Designing a nanobody against a bacterial Roadblock/LAMTOR2 protein

A tryptophan on a strand is the most distinctive residue of this binding site, which also takes in part of a helix and a loop with two consecutive prolines. The target is a bacterial Roadblock/LAMTOR2 domain-containing protein, and the binder is a nanobody. All structures and outcomes here come from a model's predictions, and none has been measured in the laboratory.

Target sequence: MKNGLMEINETMGVWGSLICDNQGALLEDLTPPALNKATLENVSRHVLDIIGTIGEDLAGLHEVVLHYKQRKVFAVDIQQAILIVICTPSVDIPLLRMSVNVVLARWQSDPKIQKQFEKAFVERV

Starting nanobody: QVQLVESVGGLVQPGDSLRLSCAASGPNFDDYNFAWFRQVPGKEREFVSHILWDEETDYADSVEGRFTISRDSAKRTVYLQMNTLAPEDTAAYYCAAAPRNFVAPYLESVIESWGQGTLVTVSS

Predicted starting complex, target first:
Amino acid sequence: MKNGLMEINETMGVWGSLICDNQGALLEDLTPPALNKATLENVSRHVLDIIGTIGEDLAGLHEVVLHYKQRKVFAVDIQQAILIVICTPSVDIPLLRMSVNVVLARWQSDPKIQKQFEKAFVERV
Amino acid sequence: QVQLVESVGGLVQPGDSLRLSCAASGPNFDDYNFAWFRQVPGKEREFVSHILWDEETDYADSVEGRFTISRDSAKRTVYLQMNTLAPEDTAAYYCAAAPRNFVAPYLESVIESWGQGTLVTVSS
Repeated sequence: MKNGLMEINETMGVWGSLICDNQGALLEDLTPPALNKATLENVSRHVLDIIGTIGEDLAGLHEVVLHYKQRKVFAVDIQQAILIVICTPSVDIPLLRMSVNVVLARWQSDPKIQKQFEKAFVERV
Repeated sequence: QVQLVESVGGLVQPGDSLRLSCAASGPNFDDYNFAWFRQVPGKEREFVSHILWDEETDYADSVEGRFTISRDSAKRTVYLQMNTLAPEDTAAYYCAAAPRNFVAPYLESVIESWGQGTLVTVSS
């Protein structure tokens, strides 16, 4: 998973990225050292609360873009987990979506990555 | 392409301070994010600190509270103030630059230009 986060973070305007489970627990992250684990878990919980409020169907990929003064957050529900990308306010969302989709397609076809998602889901449920 | 030249490093004793500078020439200084990396011989190069174009800073855990990065647009220079130096800080220090739109300069893959490196030795 870390190499996929690195590819996402190489996109213009991306500051960091993380994966959390459906309970907001951190599975993997690649962020600047100043962002501690507690902060990342708070971001994850806020994203999950927003997704839950929207009431989106978990049967497919869904994305949300959150706008804050200093950051833009791009979140993708990948059914077994939530991918969260922390960006500058000026990030090019279509470009970021392309980079994320390449990584997600690679993860979907990788049995080792799918096994990691299954382990995390079982252990967290 | 921005070109980067680090100041001469030095040999210092534990507890000493040293200030490195990195002169940037070429394209507009304000269109770059800057970082410092260091490499102990035989090990992989590691992130030390970065400063973005808007002066947002970050530090590796090993140097936070002891090192301070800054930039001076008028002098086209990036600084690394290193305080309370210890033998484990002995390394070649590299100045690095990434275009402004790449805001993760803690990743070497987004770095456009590197300085030649300068050796800092902290005696034991």

Numbering runs sequentially along each chain, without an antibody scheme. At the start, the binder's CDR3 lies along the target from N9 to W15, the tryptophan. The binder's CDR2 residue D58 and framework residue F47 meet the proline loop, target P32 to A34, while binder E56 forms a salt bridge with target R71. Each variant is made from the running best and compared with it.

Q: What does Y106L do in CDR3?

A: It is predicted to weaken binding greatly, so the starting design stays. The tyrosine hydrogen bonds to target N9 and the backbone of W15, and rests against T31 and P32. With leucine, the model cannot place the nanobody reliably. Leucine has neither a hydroxyl nor a flat ring, and the loss of either could be responsible.

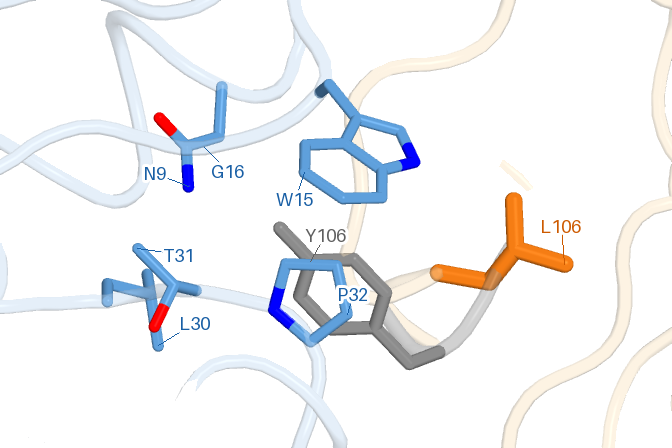
Y106L laid onto the earlier pose, with the old side chain in gray, the new one in orange, and target residues including N9, W15, T31 and P32 in blue. Dashes in these pictures mark polar contacts in a single prediction; a bond that most other predictions lack is treated as absent in the text.

Q: How does S109G, also in CDR3, fare?

A: Computed binding goes up, and this variant becomes the running best. The serine lies against target E10 and hydrogen bonds to it, whereas glycine only grazes that glutamate. Meanwhile, binder F102 gains contact with target T11. Removing the side chain may let CDR3 settle in a way that is worth more than the lost hydrogen bond.

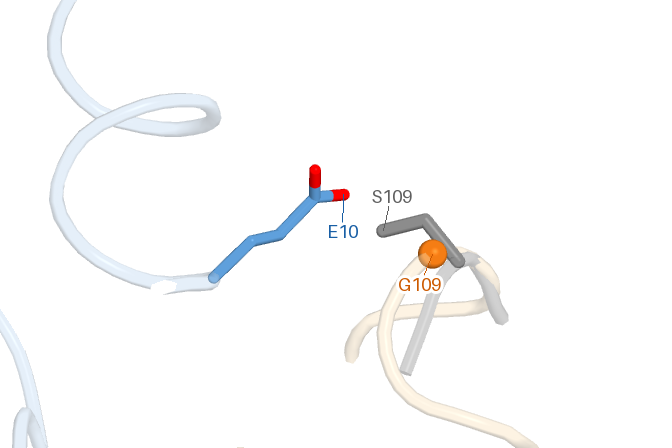
S109G beside target E10.

Q: What happens with Y59W in CDR2?

A: The calculation favors it, and W59 is carried forward. The tyrosine hardly reaches target P33, while the tryptophan sits against A34. The larger ring system plausibly covers more of this nonpolar stretch of the proline loop.

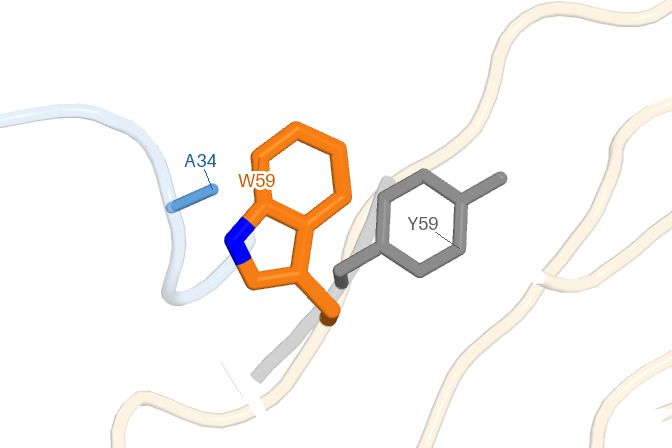
Y59W beside target A34.

Q: What is the effect of D58N+L107Y?

A: Computed binding falls sharply, and neither replacement is kept. In CDR2, asparagine preserves the aspartate's contacts with target P32 and A34, including the hydrogen bond to the A34 backbone. In CDR3, leucine lies against target M6, N9 and L30. Tyrosine keeps M6 and L30 but trades N9 for a hydrogen-bonded contact with E10, and binder Y106 gains a hydrogen bond to the backbone of target L30.

These contacts do not explain the fall. The lost charge at 58 or the added bulk at 107 could be the cause, but the variant does not separate them.

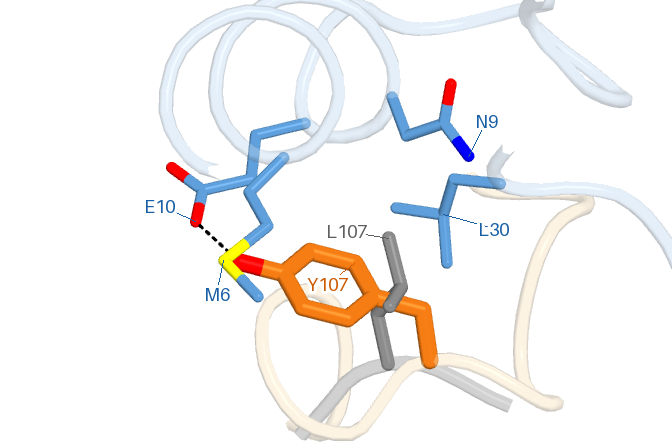
L107Y among target M6, N9, E10 and L30.

Q: What comes of H50D in CDR2?

A: It is strongly disfavored by the calculation and is dropped. The histidine only brushes target P32, yet with aspartate no dependable complex emerges. A carboxylate may be costly so near a nonpolar proline, or the histidine may help support the binder's own loops. A light contact does not mean that a position is free to change.

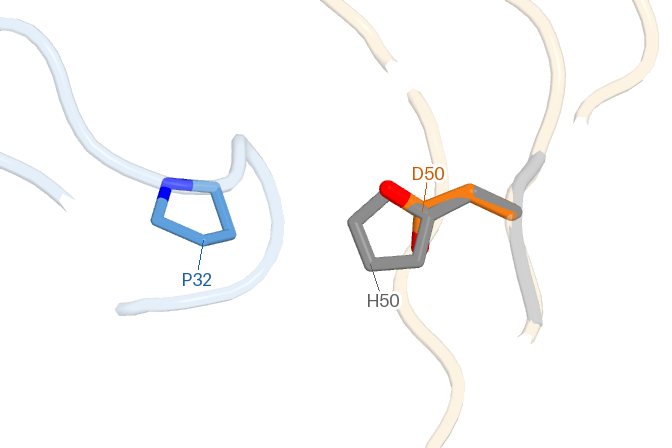
H50D overlaid on the earlier pose, near target P32.

Q: How does CDR3 respond to N101L+Y106L?

A: The pair is predicted to weaken binding severely, leaving the running best unchanged. Binder N101 touches target M12 and shares a backbone hydrogen bond with G13. Binder Y106 bonds to target N9 and W15 and now spans L30 to P33. With both leucines, the binding arrangement is uncertain. Y106L is very damaging alone in the starting design, so this variant says little about N101L.

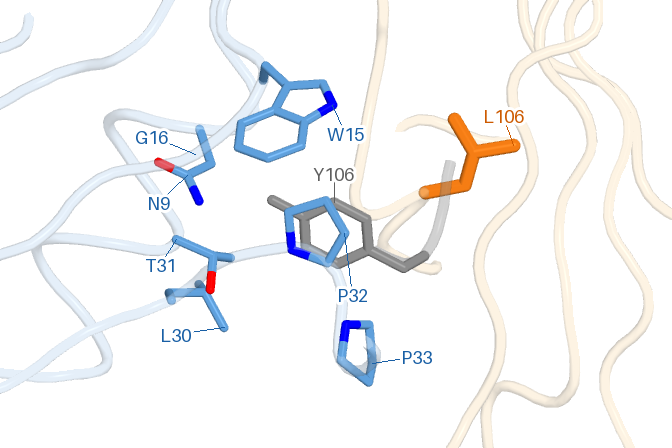
Y106L overlaid on the earlier pose, with target N9, W15, G16 and L30 to P33.

Q: What about D58I+G109K?

A: Computed binding goes far down, and the pair is discarded. Isoleucine still meets target P32 and A34, but its hydrocarbon side chain cannot make the aspartate's hydrogen bond to the A34 backbone. Lysine makes fuller contact with target E10 than glycine does, though no salt bridge appears despite the opposite charges. The missing bond, the long side chain at 109, or both may account for the loss.

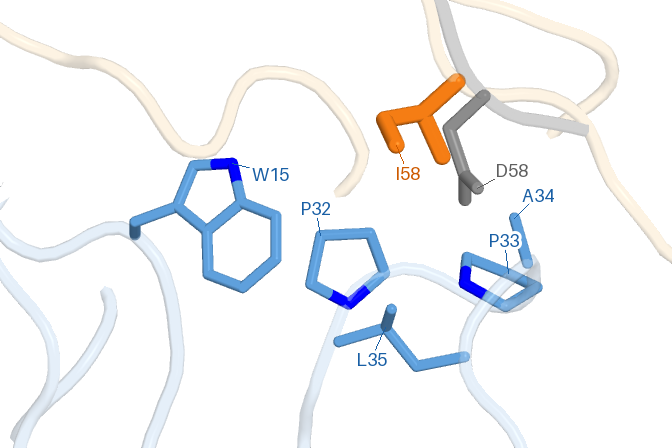
D58I with target W15 and P32 to L35.

Q: What does D58Y+V110S do?

A: The calculation disfavors it heavily, so the running best stands. Tyrosine at 58 keeps target P32 and gains contact and a hydrogen bond with W15, but lets go of A34. Binder E56 loses the hydrogen bond to W15 that it has in the running best.

In CDR3, valine rests on target E10, whereas serine only skims N9 and E10. Binder L107 gains contact with E10, and the G109 backbone hydrogen bonds to it. The gains apparently fail to repay the losses, though neither replacement can be blamed alone.

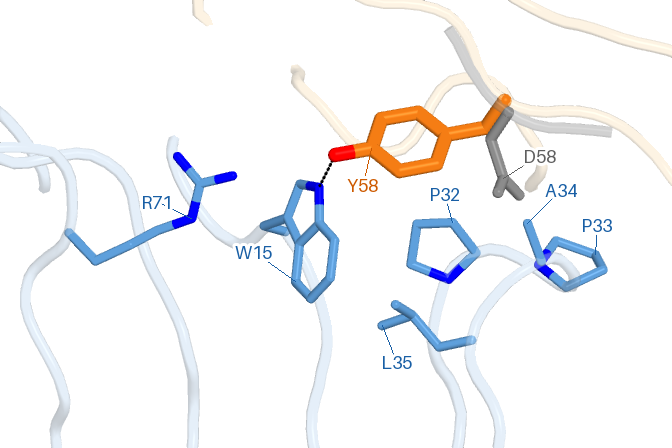
D58Y with target W15, P32 to L35, and R71.

Q: How does G109V fare?

A: It is predicted to make binding much weaker, and glycine stays. Glycine sits just within reach of target E10, and with valine the model finds no trustworthy placement. Valine branches close to the backbone, so it may crowd the helix or prevent a loop shape that glycine allows.

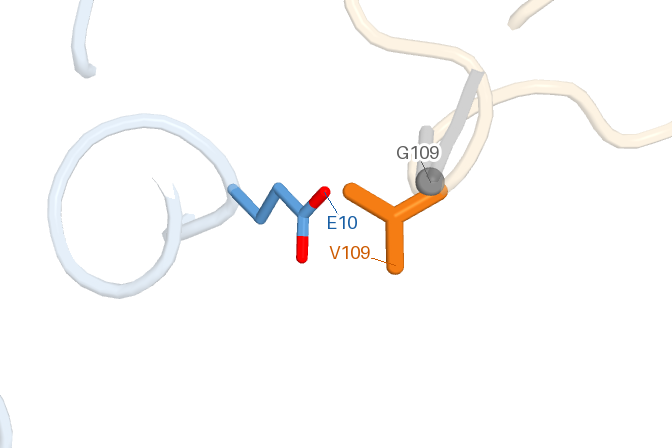
G109V overlaid on the earlier pose, beside target E10.

Q: What follows from E55G in CDR2?

A: Computed binding is essentially unchanged, and the replacement is not adopted. Neither glutamate nor glycine makes lasting contact with the target, which probably explains why removing a charged side chain matters so little here.

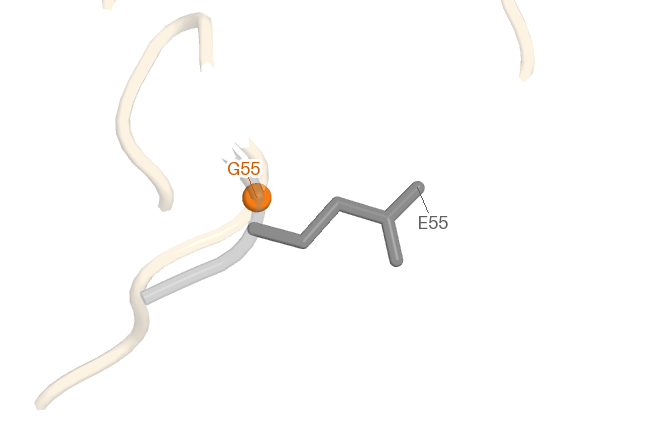
E55G, with no target residue close enough to draw.

Q: What is the result of G109D?

A: Computed binding drops steeply, and glycine is retained. Its faint contact with target E10 gives way to a complex that the model cannot settle. Repulsion between aspartate and glutamate may contribute, but uncharged valine also does badly, which suggests that space or backbone freedom is the shared problem.

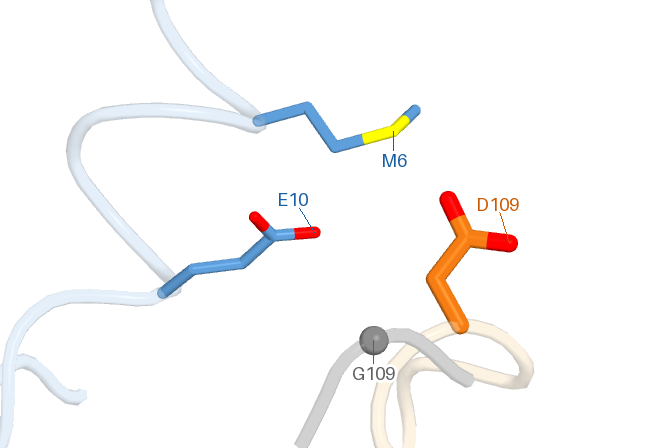
G109D near target M6 and E10.

Q: What happens with N28T+V103P?

A: The pair is predicted to strengthen binding, and both replacements enter the running best. Position 28, in CDR1, has no persistent target contact before or after. In CDR3, proline fits against the same target residues as valine: G13, V14, W15 and T88. Elsewhere, binder H50 now rests on target P32, binder D58 reaches P33, and the G109 backbone hydrogen bonds to target E10.

Proline may hold CDR3 in a suitable shape while keeping a compact nonpolar surface. Its location makes it the likelier contributor, but neither replacement is tested alone.

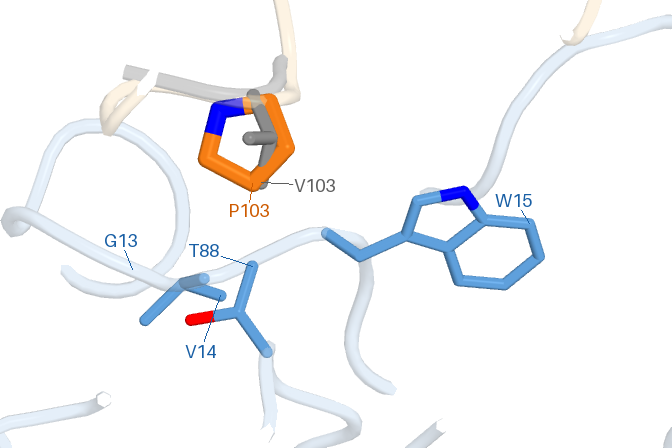
V103P with target G13, V14, W15 and T88.

Q: How does L52F+G109S compare?

A: It is strongly disfavored by the calculation and is set aside. In CDR2, phenylalanine presses against target W15, which leucine scarcely reaches. Serine at 109 contacts target E10 and makes a side-chain hydrogen bond in place of glycine's backbone one. However, binder H50 and D58 both lose target P32, and binder E56 loses its bond to W15. The larger ring may displace CDR2, but the variant also undoes the favored S109G, so the cause may be shared.

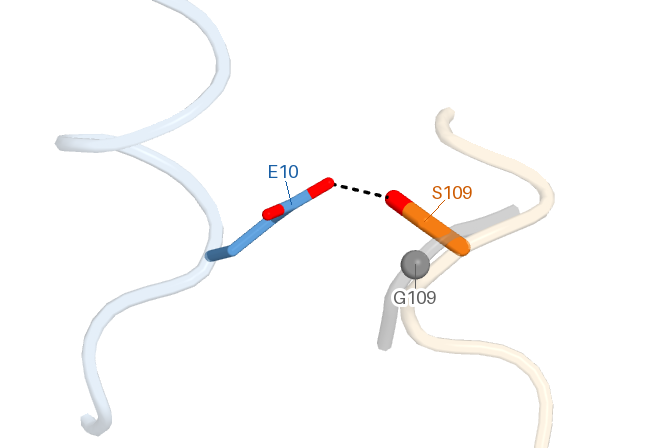
G109S beside target E10.

Q: What does L107I do in CDR3?

A: Computed binding goes down, so leucine remains. Leucine contacts target M6, N9, E10 and L30. Isoleucine loses M6, and the bond from the binder's G109 backbone to E10 disappears too. The two side chains are the same size, so the position of the branch seems to matter.

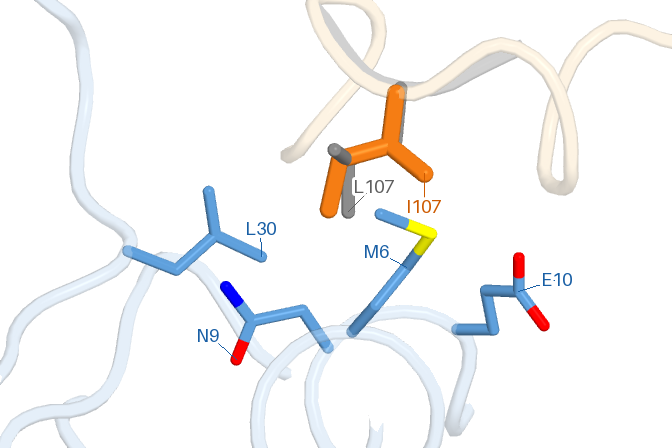
L107I among target M6, N9, E10 and L30.

Q: What is the effect of N101L by itself?

A: It is predicted to weaken binding greatly and is not kept. Asparagine lies against target M12 and pairs its backbone with that of G13, while leucine leaves the nanobody's placement unresolved. Leucine could in principle make the same backbone bond, so the contacts give no direct explanation. The polar side chain may help shape this part of CDR3.

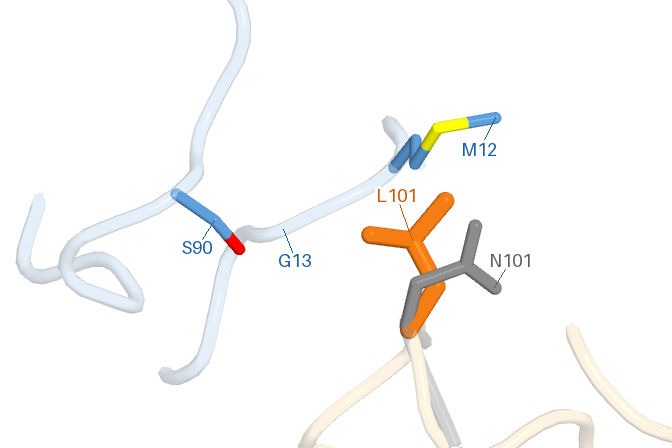
N101L overlaid on the earlier pose, with target M12, G13 and S90.

The best design overall carries N28T+Y59W+V103P+S109G. Its predicted binding is far better than that of the start, and its interface is modelled with confidence. In that complex, binder W59 also shares a backbone hydrogen bond with target A34.

Final nanobody: QVQLVESVGGLVQPGDSLRLSCAASGPTFDDYNFAWFRQVPGKEREFVSHILWDEETDWADSVEGRFTISRDSAKRTVYLQMNTLAPEDTAAYYCAAAPRNFPAPYLEGVIESWGQGTLVTVSS

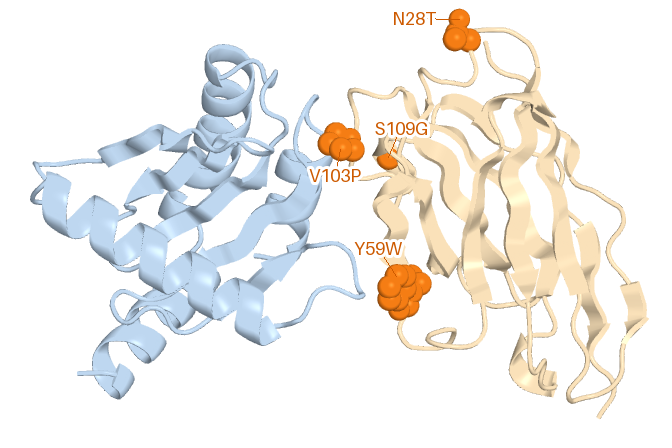
The whole final complex, with the target in pale blue, the binder in pale orange, and the side chains that differ from the start as orange spheres.

Q: What does this target want from a binder?

A: The predictions favor a CDR3 that closely follows the target from its helix to W15. Tyrosine at 106 supplies both hydrogen bonds and a ring against the proline loop. Around it, the favored design has asparagine at 101, compact nonpolar proline at 103 (tested only together with T28), leucine at 107 to reach target M6, and glycine at 109 beside target E10. Binder F102 and V110 add nonpolar contact.

At the proline loop, the predictions favor a large aromatic tryptophan at binder position 59 and histidine over aspartate at 50. Binder D58 hydrogen bonds to the target backbone, and every variant replacing it fares badly, though each carries a second replacement. Binder F47 on target P33, and binder E56 with target W15 and R71, complete the interface but are never varied.

The calculations argue against leucine at 101 or 106, isoleucine at 107, and the side chains tried at 109, most clearly valine and aspartate. They also caution against judging a replacement by its new contacts alone, since several variants gain a hydrogen bond or cover more of W15 while computed binding falls.